# Nanobody substitutions against a bacterial four-helix bundle protein

How can a binder cover exposed hydrophobic side chains without stranding the charged groups beside them? This site on a bacterial four-helix bundle protein posed that problem, with a phenylalanine and a tryptophan lying among several carboxylates. Burying aromatic rings is generally favorable, whereas taking water away from a carboxylate has a cost.

Target sequence: MNKEDLKRRTKDYALRLIKLVGSLPKTQEGRIVGDQLLRSGTSTAANYRAACRARSKAEFIAKLGTVIEESDESLFWLEIIIESGIMKKELVESLLKETNEIISIMVTTRKSTINNK

Starting nanobody sequence: EVQLLESGGGEVQPGGSLRLSCAASGFTSDPGMMSWYRQAPGKQREWVSVIFRSGRIYYAESVKGRFTISRDNAKNTLYLQMSSLRAEDTAVYYCVRWNRRETGSSYVAKRYWGQGTLVTVKP

The predicted pose of the binder on its target:
């Protein structure tokens, strides 16, 4: 998967999260979790795009670290949505799976970049 | 063997304070995020507070302004300072730690739970 494919995939991921957040109940719990998930999920996409513009290997590695952290936070909020029962598990599970896949790709890419001379 | 050990629970009067501790041992990597959960008798387990790797902190609305989460990375210990305690805060409090591990060709976050410490706020 090249940088252009992954930019598209992380953007599509953020768009899917926006739709999920829009489907959350209009309760205080839904707003709190939704706001945090939206921030971390859109930050995942934005930071990967910024990583693709890195001016050095070190900057790229650092920005991938940020992408991993933000997607980890997204995973947490998706888990809270499931555990609290505020949304049907089946809708959240596909995004939870995609979040884990994005994390795995970013971790592998970062590790490969560190090891490559 | 990895272990999370909570302590600091006990009985307290309404309006009182307690400090919970969660000591981690046996982990070979830094935590992703750490959290407190609680379970009152006859109720579902609920999230109380989280501290992310970035240092961002969030609280459930029911405890905001009364509880403070913190961690000491040198001691590998998570804390929950509880103040202005109410009868509704009576619960078993659990420490939760996320660590990421490679398993085969994937990278998986695993949640580790402590045994819990009981907090009782007298009516």
């Amino acid at each position: 998967m090249n940088k252009e494919d992954l930019k598209r995939r992380t953007k599509d991921y953020a768009l899917r999260l926006i739709k999920l957040v829009g489907s959350l109940p209009k309760t205080q719990e839904g707003r709190i979790v939704g706001d945090q998930l939206l921030r971390s999920g859109t930050s995942t996409a934005a930071n990967y795009r910024a990583a693709c513009r890195a001016r050095s290997k070190a900057e790229f590695i650092a920005k991938l670290g940020t992408v991993i952290e933000e997607s980890d936070e997204s995973l947490f909020w998706l888990e809270i949505i499931i555990e609290s029962g505020i949304m049907k598990k089946e809708l959240v599970e596909s995004l939870l799976k995609e979040t884990n896949e994005i994390i795995s790709i970013m971790v592998t890419t970062r590790k490969s970049t560190i090891n490559n001379k | 063997e990895v272990q999370l050990l909570e302590s600091g629970g006990g009985e307290v009067q309404p309006g009182g304070s307690l400090r919970l501790s969660c000591a981690a041992s046996g982990f070979t990597s830094d935590p992703g995020m750490m959290s407190w959960y609680r379970q009152a008798p006859g109720k579902q387990r609920e999230w109380v507070s989280v501290i992310f790797r970035s240092g961002r902190i969030y609280y459930a609305e029911s405890v905001k302004g009364r509880f403070t989460i913190s961690r000491d990375n040198a001691k590998n210990t998570l804390y929950l300072q509880m103040s202005s305690l109410r009868a509704e805060d009576t619960a078993v409090y659990y420490c939760v730690r996320w660590n990421r591990r490679e398993t085969g060709s994937s990278y998986v976050a695993k949640r580790y739970w402590g045994q819990g410490t009981l907090v009782t706020v007298k009516p």

Nothing here was measured experimentally: both structures and binding outcomes were computed predictions. Residues were numbered sequentially along each chain, without an antibody numbering scheme. Each trial was built on and compared with the template, meaning the best design so far.

## Trial 1: V50Y

Under V50Y, predicted binding to the target was far worse. Val50, in the binder's CDR2, had rested against target Phe76, and the variant could not be placed reliably. A tyrosine ring may have been too large for that space.

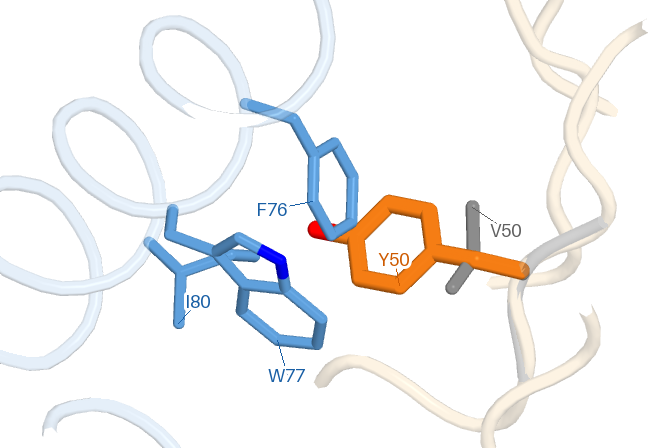
V50Y overlaid on the template's pose, with the old side chain gray, the new one orange, and target Phe76, Trp77 and Ile80 blue. Throughout, dashed lines are the polar contacts of just the one model drawn; the text counts only contacts that most of the models share.

## Trial 2: G32T

G32T probably made little difference to modelled binding. Gly32 in CDR1 had no stable partner, while threonine reached target Asp72. The added contact brought no evident benefit, and the template stayed unchanged.

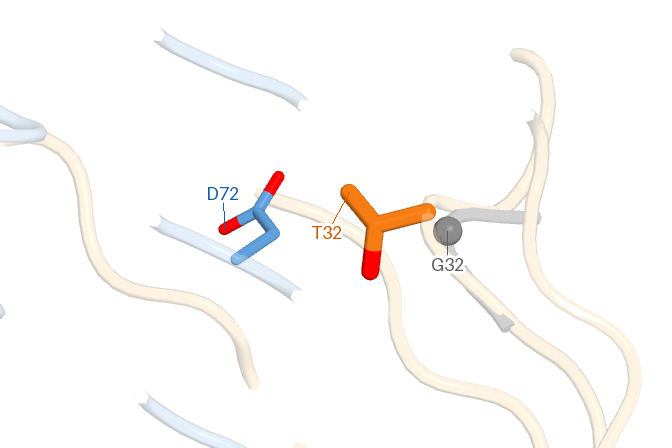
G32T beside target Asp72.

## Trial 3: S106T

S106T greatly weakened predicted affinity. Ser106 in CDR3 had made no lasting contact with the target, and the variant had no dependable pose, so contacts did not explain the loss. Threonine's branched side chain may have disturbed the loop's shape.

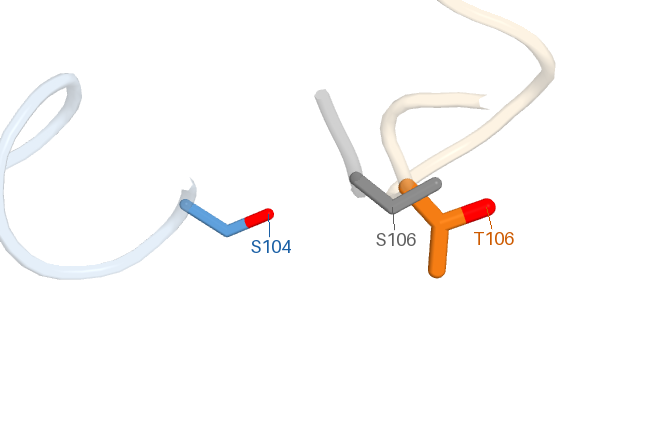
S106T overlaid on the template's pose, near target Ser104.

## Trial 4: R100Y and E102S

With R100Y and E102S, computed binding was much poorer. In CDR3, Arg100 had formed a salt bridge with target Asp72, while Glu102 only grazed target Lys111. No convincing bound arrangement emerged. Losing the salt bridge was a plausible cause, although the substitutions were not separated.

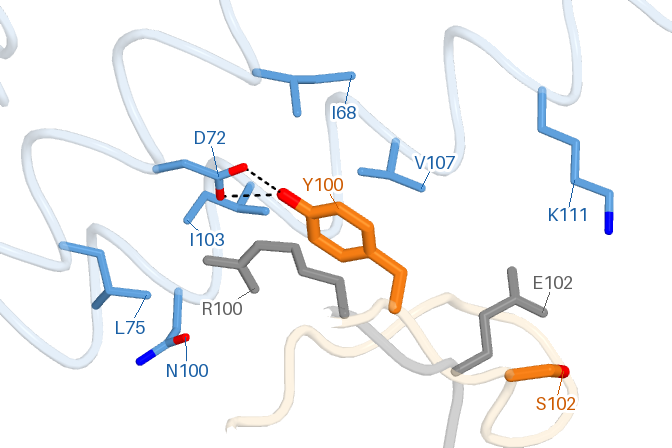
R100Y and E102S among target residues including Asp72, Ile103 and Lys111.

## Trial 5: V50I and R56S

V50I with R56S probably impaired binding severely, according to the prediction. In CDR2, Val50 had touched target Phe76, and Arg56 had paired with target Glu70 and Glu73. The variant's position was uncertain. Extra bulk at binder position 50, lost charge at 56, or both could have been responsible.

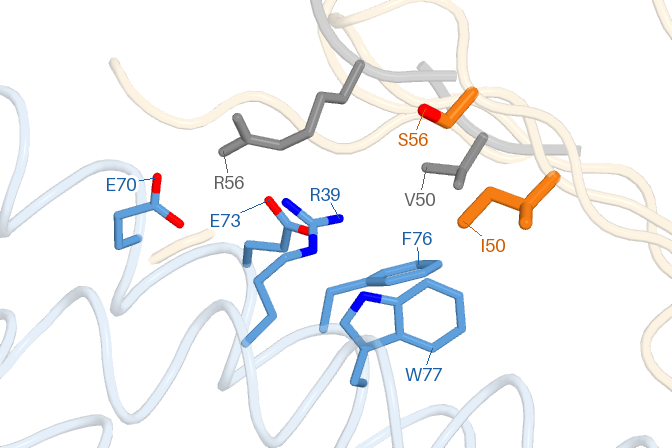
V50I and R56S with target Arg39, Glu70, Glu73, Phe76 and Trp77.

## Trial 6: G32T and S106G

Together, G32T and S106G improved predicted affinity. Neither original residue had held a steady contact; now Thr32 met target Asp72, and Gly106 brushed target Ser104. Since G32T alone had been neutral, the gain appeared to require Gly106. Glycine might have allowed a CDR3 conformation that serine hindered and threonine hindered more. Both substitutions entered the template.

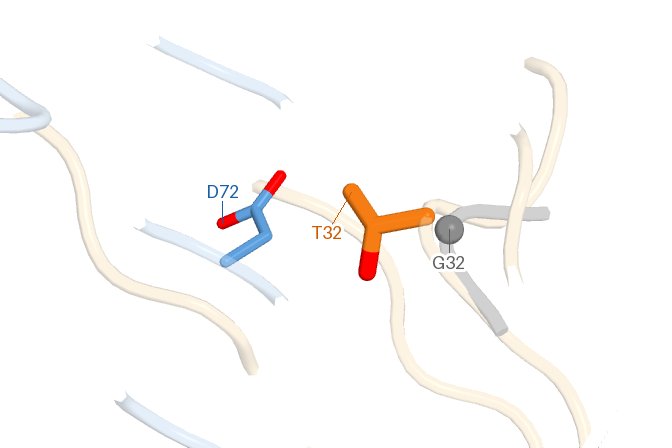
G32T next to target Asp72.

## Trial 7: R111P

Under R111P, modelled binding was worse. Arg111 in CDR3 had formed salt bridges with target Glu79 and Glu83, whereas proline found no stable partner. Binder Glu61 also lost contact with target Gln28. Removing a positive charge beside two carboxylates likely mattered, and proline may also have constrained the backbone.

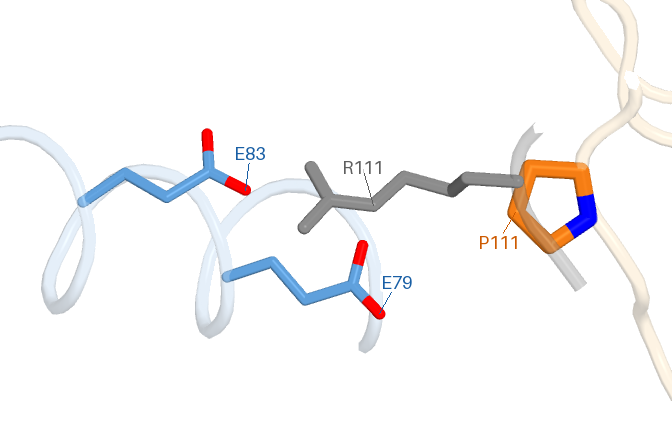
R111P with target Glu79 and Glu83.

## Trial 8: F52L and S105G

F52L with S105G was expected to impair binding sharply. Phe52 in CDR2 had lain against target Glu73, Phe76 and Trp77, while Ser105 in CDR3 scarcely reached target Ser104. No reliable complex was obtained. Loss of aromatic packing seemed a reasonable explanation, but S105G could have contributed.

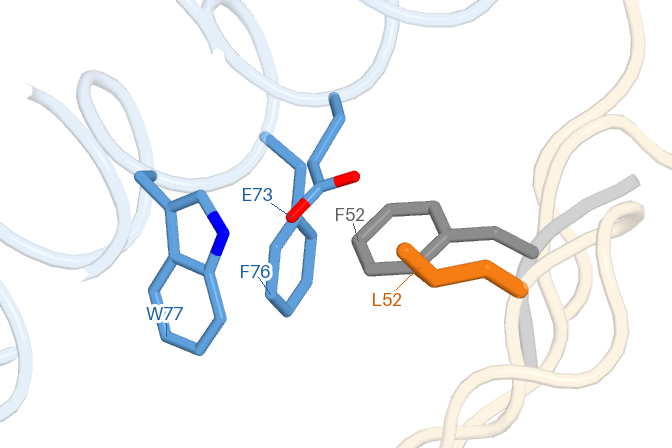
F52L facing target Glu73, Phe76 and Trp77.

## Trial 9: F52Y

F52Y weakened computed affinity by a large margin. Tyrosine added only a hydroxyl to the ring that had covered target Glu73, Phe76 and Trp77, yet the variant lacked a trustworthy pose. This suggested a snug site with little room for an extra polar group.

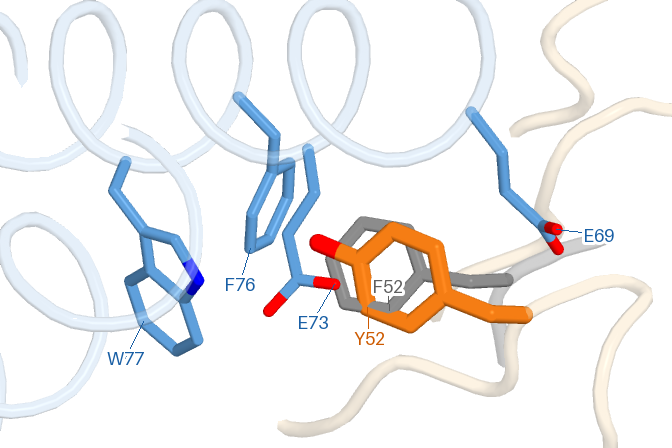
F52Y among target Glu69, Glu73, Phe76 and Trp77.

## Trial 10: S54N and R100K

Under S54N and R100K, predicted binding was far worse. Ser54 in CDR2 had hydrogen-bonded to target Glu73, and binder Arg100 had paired with target Asp72 while touching Ile103. The variant could not be positioned with confidence. Polarity and charge were preserved, so side-chain geometry presumably mattered at one or both positions.

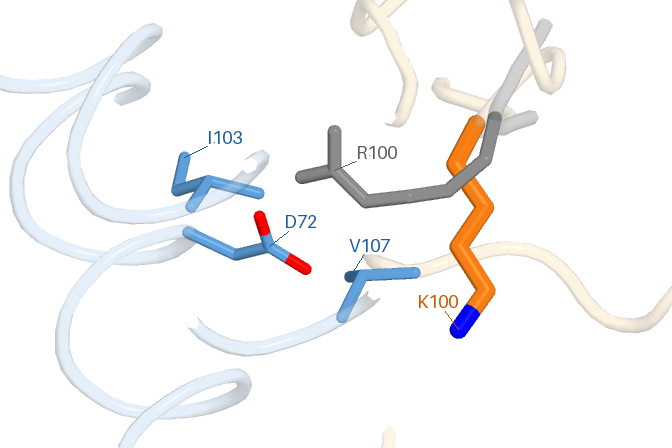
R100K with target Asp72, Ile103 and Val107.

## Trial 11: M33L and R101E

M33L with R101E probably improved binding, as modelled. In CDR1, Met33 had touched target Asp72 and Phe76, and leucine kept only Phe76. CDR3 position 101 had no steady contact before or after, while framework Tyr37 gained packing against target Glu83. Leucine's lower flexibility or the loop's altered charge might have helped, but neither substitution could be credited alone. Both were carried forward.

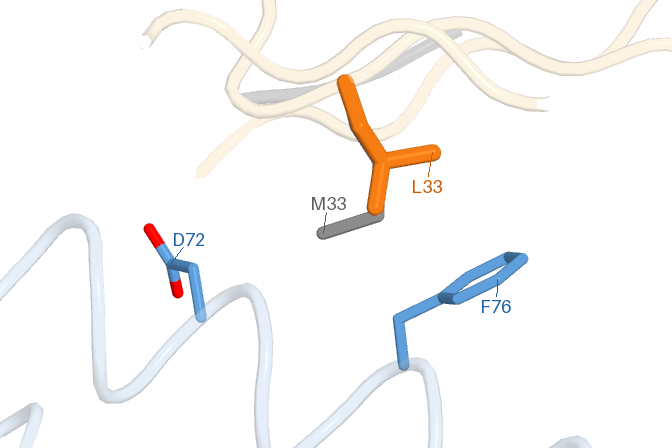
M33L beside target Asp72 and Phe76.

## Trial 12: R100V

R100V greatly reduced predicted affinity. Valine kept contact with target Ile103 and reached Val107, but gave up the salt bridge to target Asp72. Among other shifts, binder Thr32 gained a hydrogen bond to that aspartate, and binder Ser54 lost its bond to target Glu73. Every variant lacking Arg100 had fared badly, including the lysine-bearing pair, consistent with a need for arginine's shape as well as its charge.

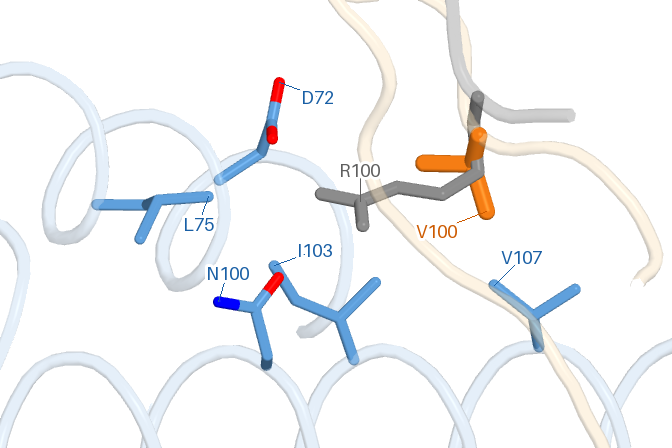
R100V among target residues including Asp72, Ile103 and Val107.

## Trial 13: R56E

With R56E, computed binding was much worse. Binder Arg56 had sat close to the like charge of target Arg39, but had also bridged to target Glu70 and Glu73. Glutamate lost both bridges and put a negative charge near Glu73. The acidic pair apparently mattered more than the neighboring arginine.

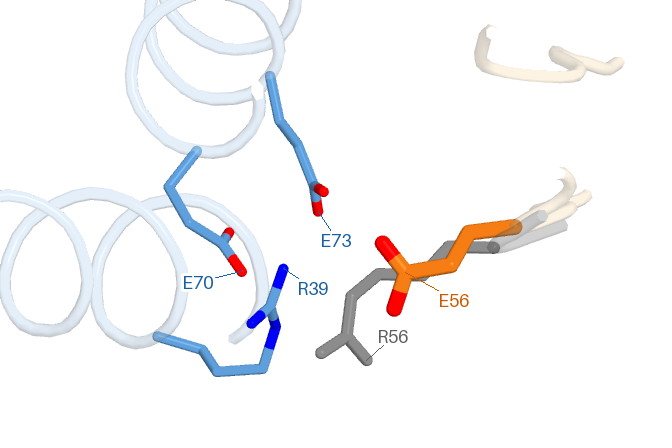
R56E with target Arg39, Glu70 and Glu73.

## Trial 14: V50L

V50L was predicted to impair binding severely. Leucine preserved the hydrophobic character of binder Val50, which had contacted target Phe76, but gave no credible pose. Together with the tyrosine variant and the isoleucine-containing pair, this pointed to a tight size limit.

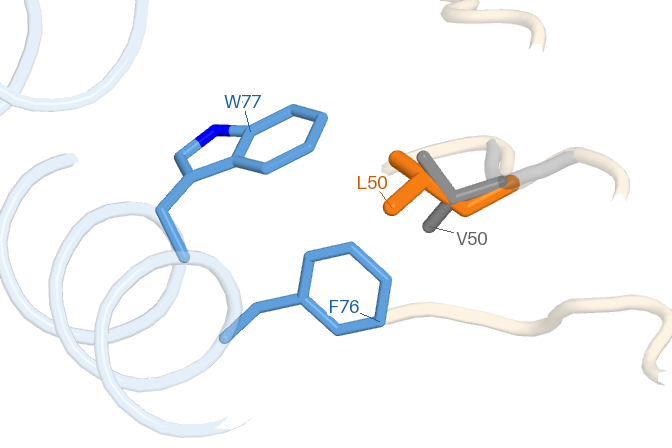
V50L overlaid on the template's pose, beside target Phe76 and Trp77.

## Trial 15: A109T

A109T strengthened predicted affinity. Ala109 in CDR3 had only skimmed target Leu75, whereas threonine settled against it. Binder Tyr107 gained contact with target Thr108, although binder Glu61 lost target Gln28. The larger side chain plausibly filled a gap between loop and helix, and it joined the template.

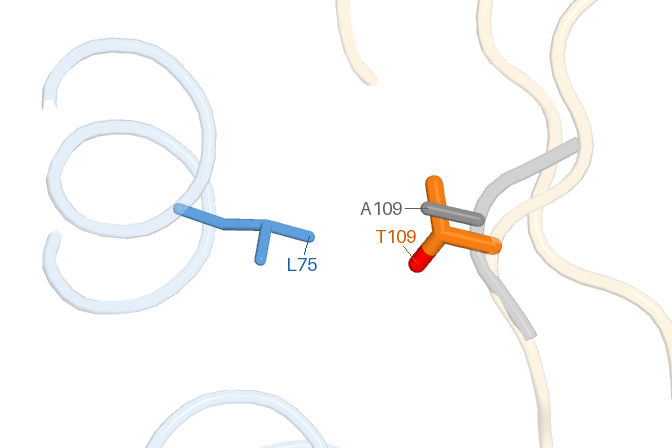
A109T beside target Leu75.

## Trial 16: W98Y

Under W98Y, modelled binding was essentially unaffected. Trp98 in CDR3 had covered target Leu75, Phe76 and Glu79; tyrosine lost Leu75 but added a hydrogen bond to Glu79. Binder Val50 and Glu61 also picked up target Trp77 and Gln28, respectively. Gains and losses may have balanced, and the template kept tryptophan.

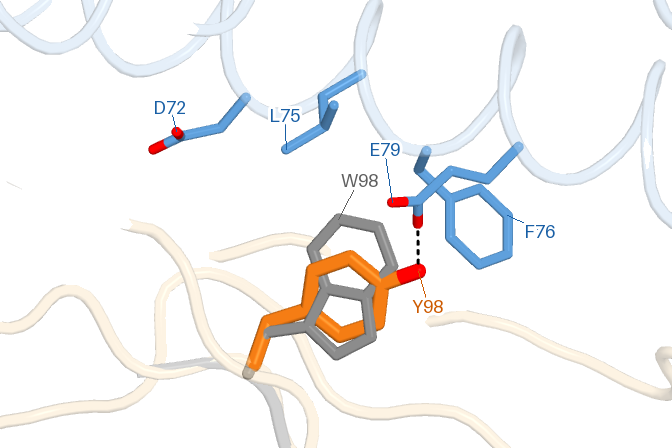
W98Y with target Asp72, Leu75, Phe76 and Glu79.

## Trial 17: L33F and Y58N

L33F with Y58N probably left predicted binding about the same. Binder Phe33 reached target Asp72 in addition to Phe76. In CDR2, Asn58 preserved tyrosine's hydrogen bond to target Gln36 and its contact with Trp77. Elsewhere, binder Val50 and Glu61 gained contacts, but Arg56 lost its bridge to target Glu70, and Trp98 lost target Leu75 and Glu79. These shifts may have offset one another, and neither substitution was kept.

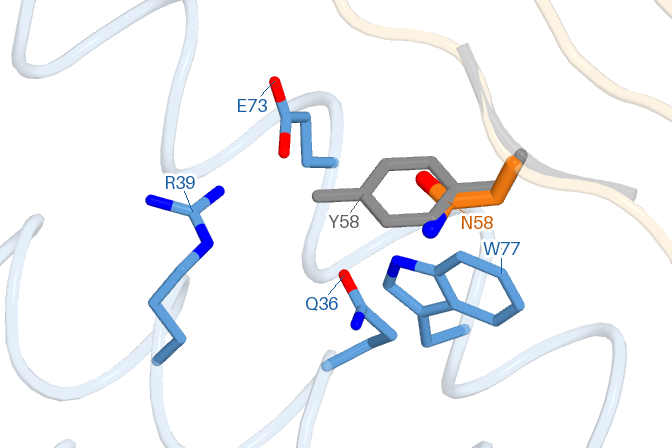
Y58N with target Gln36, Arg39, Glu73 and Trp77.

## The resulting design

The best design was the template from trial 15, carrying G32T, M33L, R101E, S106G and A109T. Its predicted binding was far better than that of the starting nanobody, and its interface was modelled with confidence.

Final sequence: EVQLLESGGGEVQPGGSLRLSCAASGFTSDPTLMSWYRQAPGKQREWVSVIFRSGRIYYAESVKGRFTISRDNAKNTLYLQMSSLRAEDTAVYYCVRWNREETGSGYVTKRYWGQGTLVTVKP

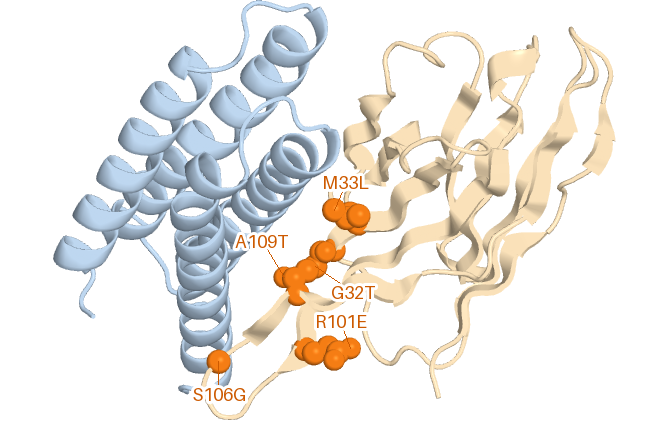
The final complex, with the target pale blue, the binder pale orange, and side chains that differ from the start as orange spheres.

## What this target wanted from a binder

The predictions favored a closely fitted hydrophobic center over target Phe76 and Trp77, with phenylalanine at binder position 52, a small valine at 50, and an aromatic residue, tryptophan or tyrosine, at 98. Binder Leu33 and the untested framework Trp47 completed this patch. Positions 33 and 58 appeared more tolerant, at least when changed together.

Around that center, the predictions favored arginines facing carboxylates: binder Arg56 with target Glu70 and Glu73, Arg100 with target Asp72, and Arg111 with target Glu79 and Glu83. Binder Tyr37, Ser54 and Tyr58 supplied hydrogen bonds. CDR3 did best with threonine at 109 against target Leu75 and glycine at 106, the latter tested alongside Thr32.

The changes to avoid, on these predictions, were extra bulk at binder position 50, a hydroxyl on the ring at 52, threonine at 106, and replacement of any of the three salt-bridging arginines.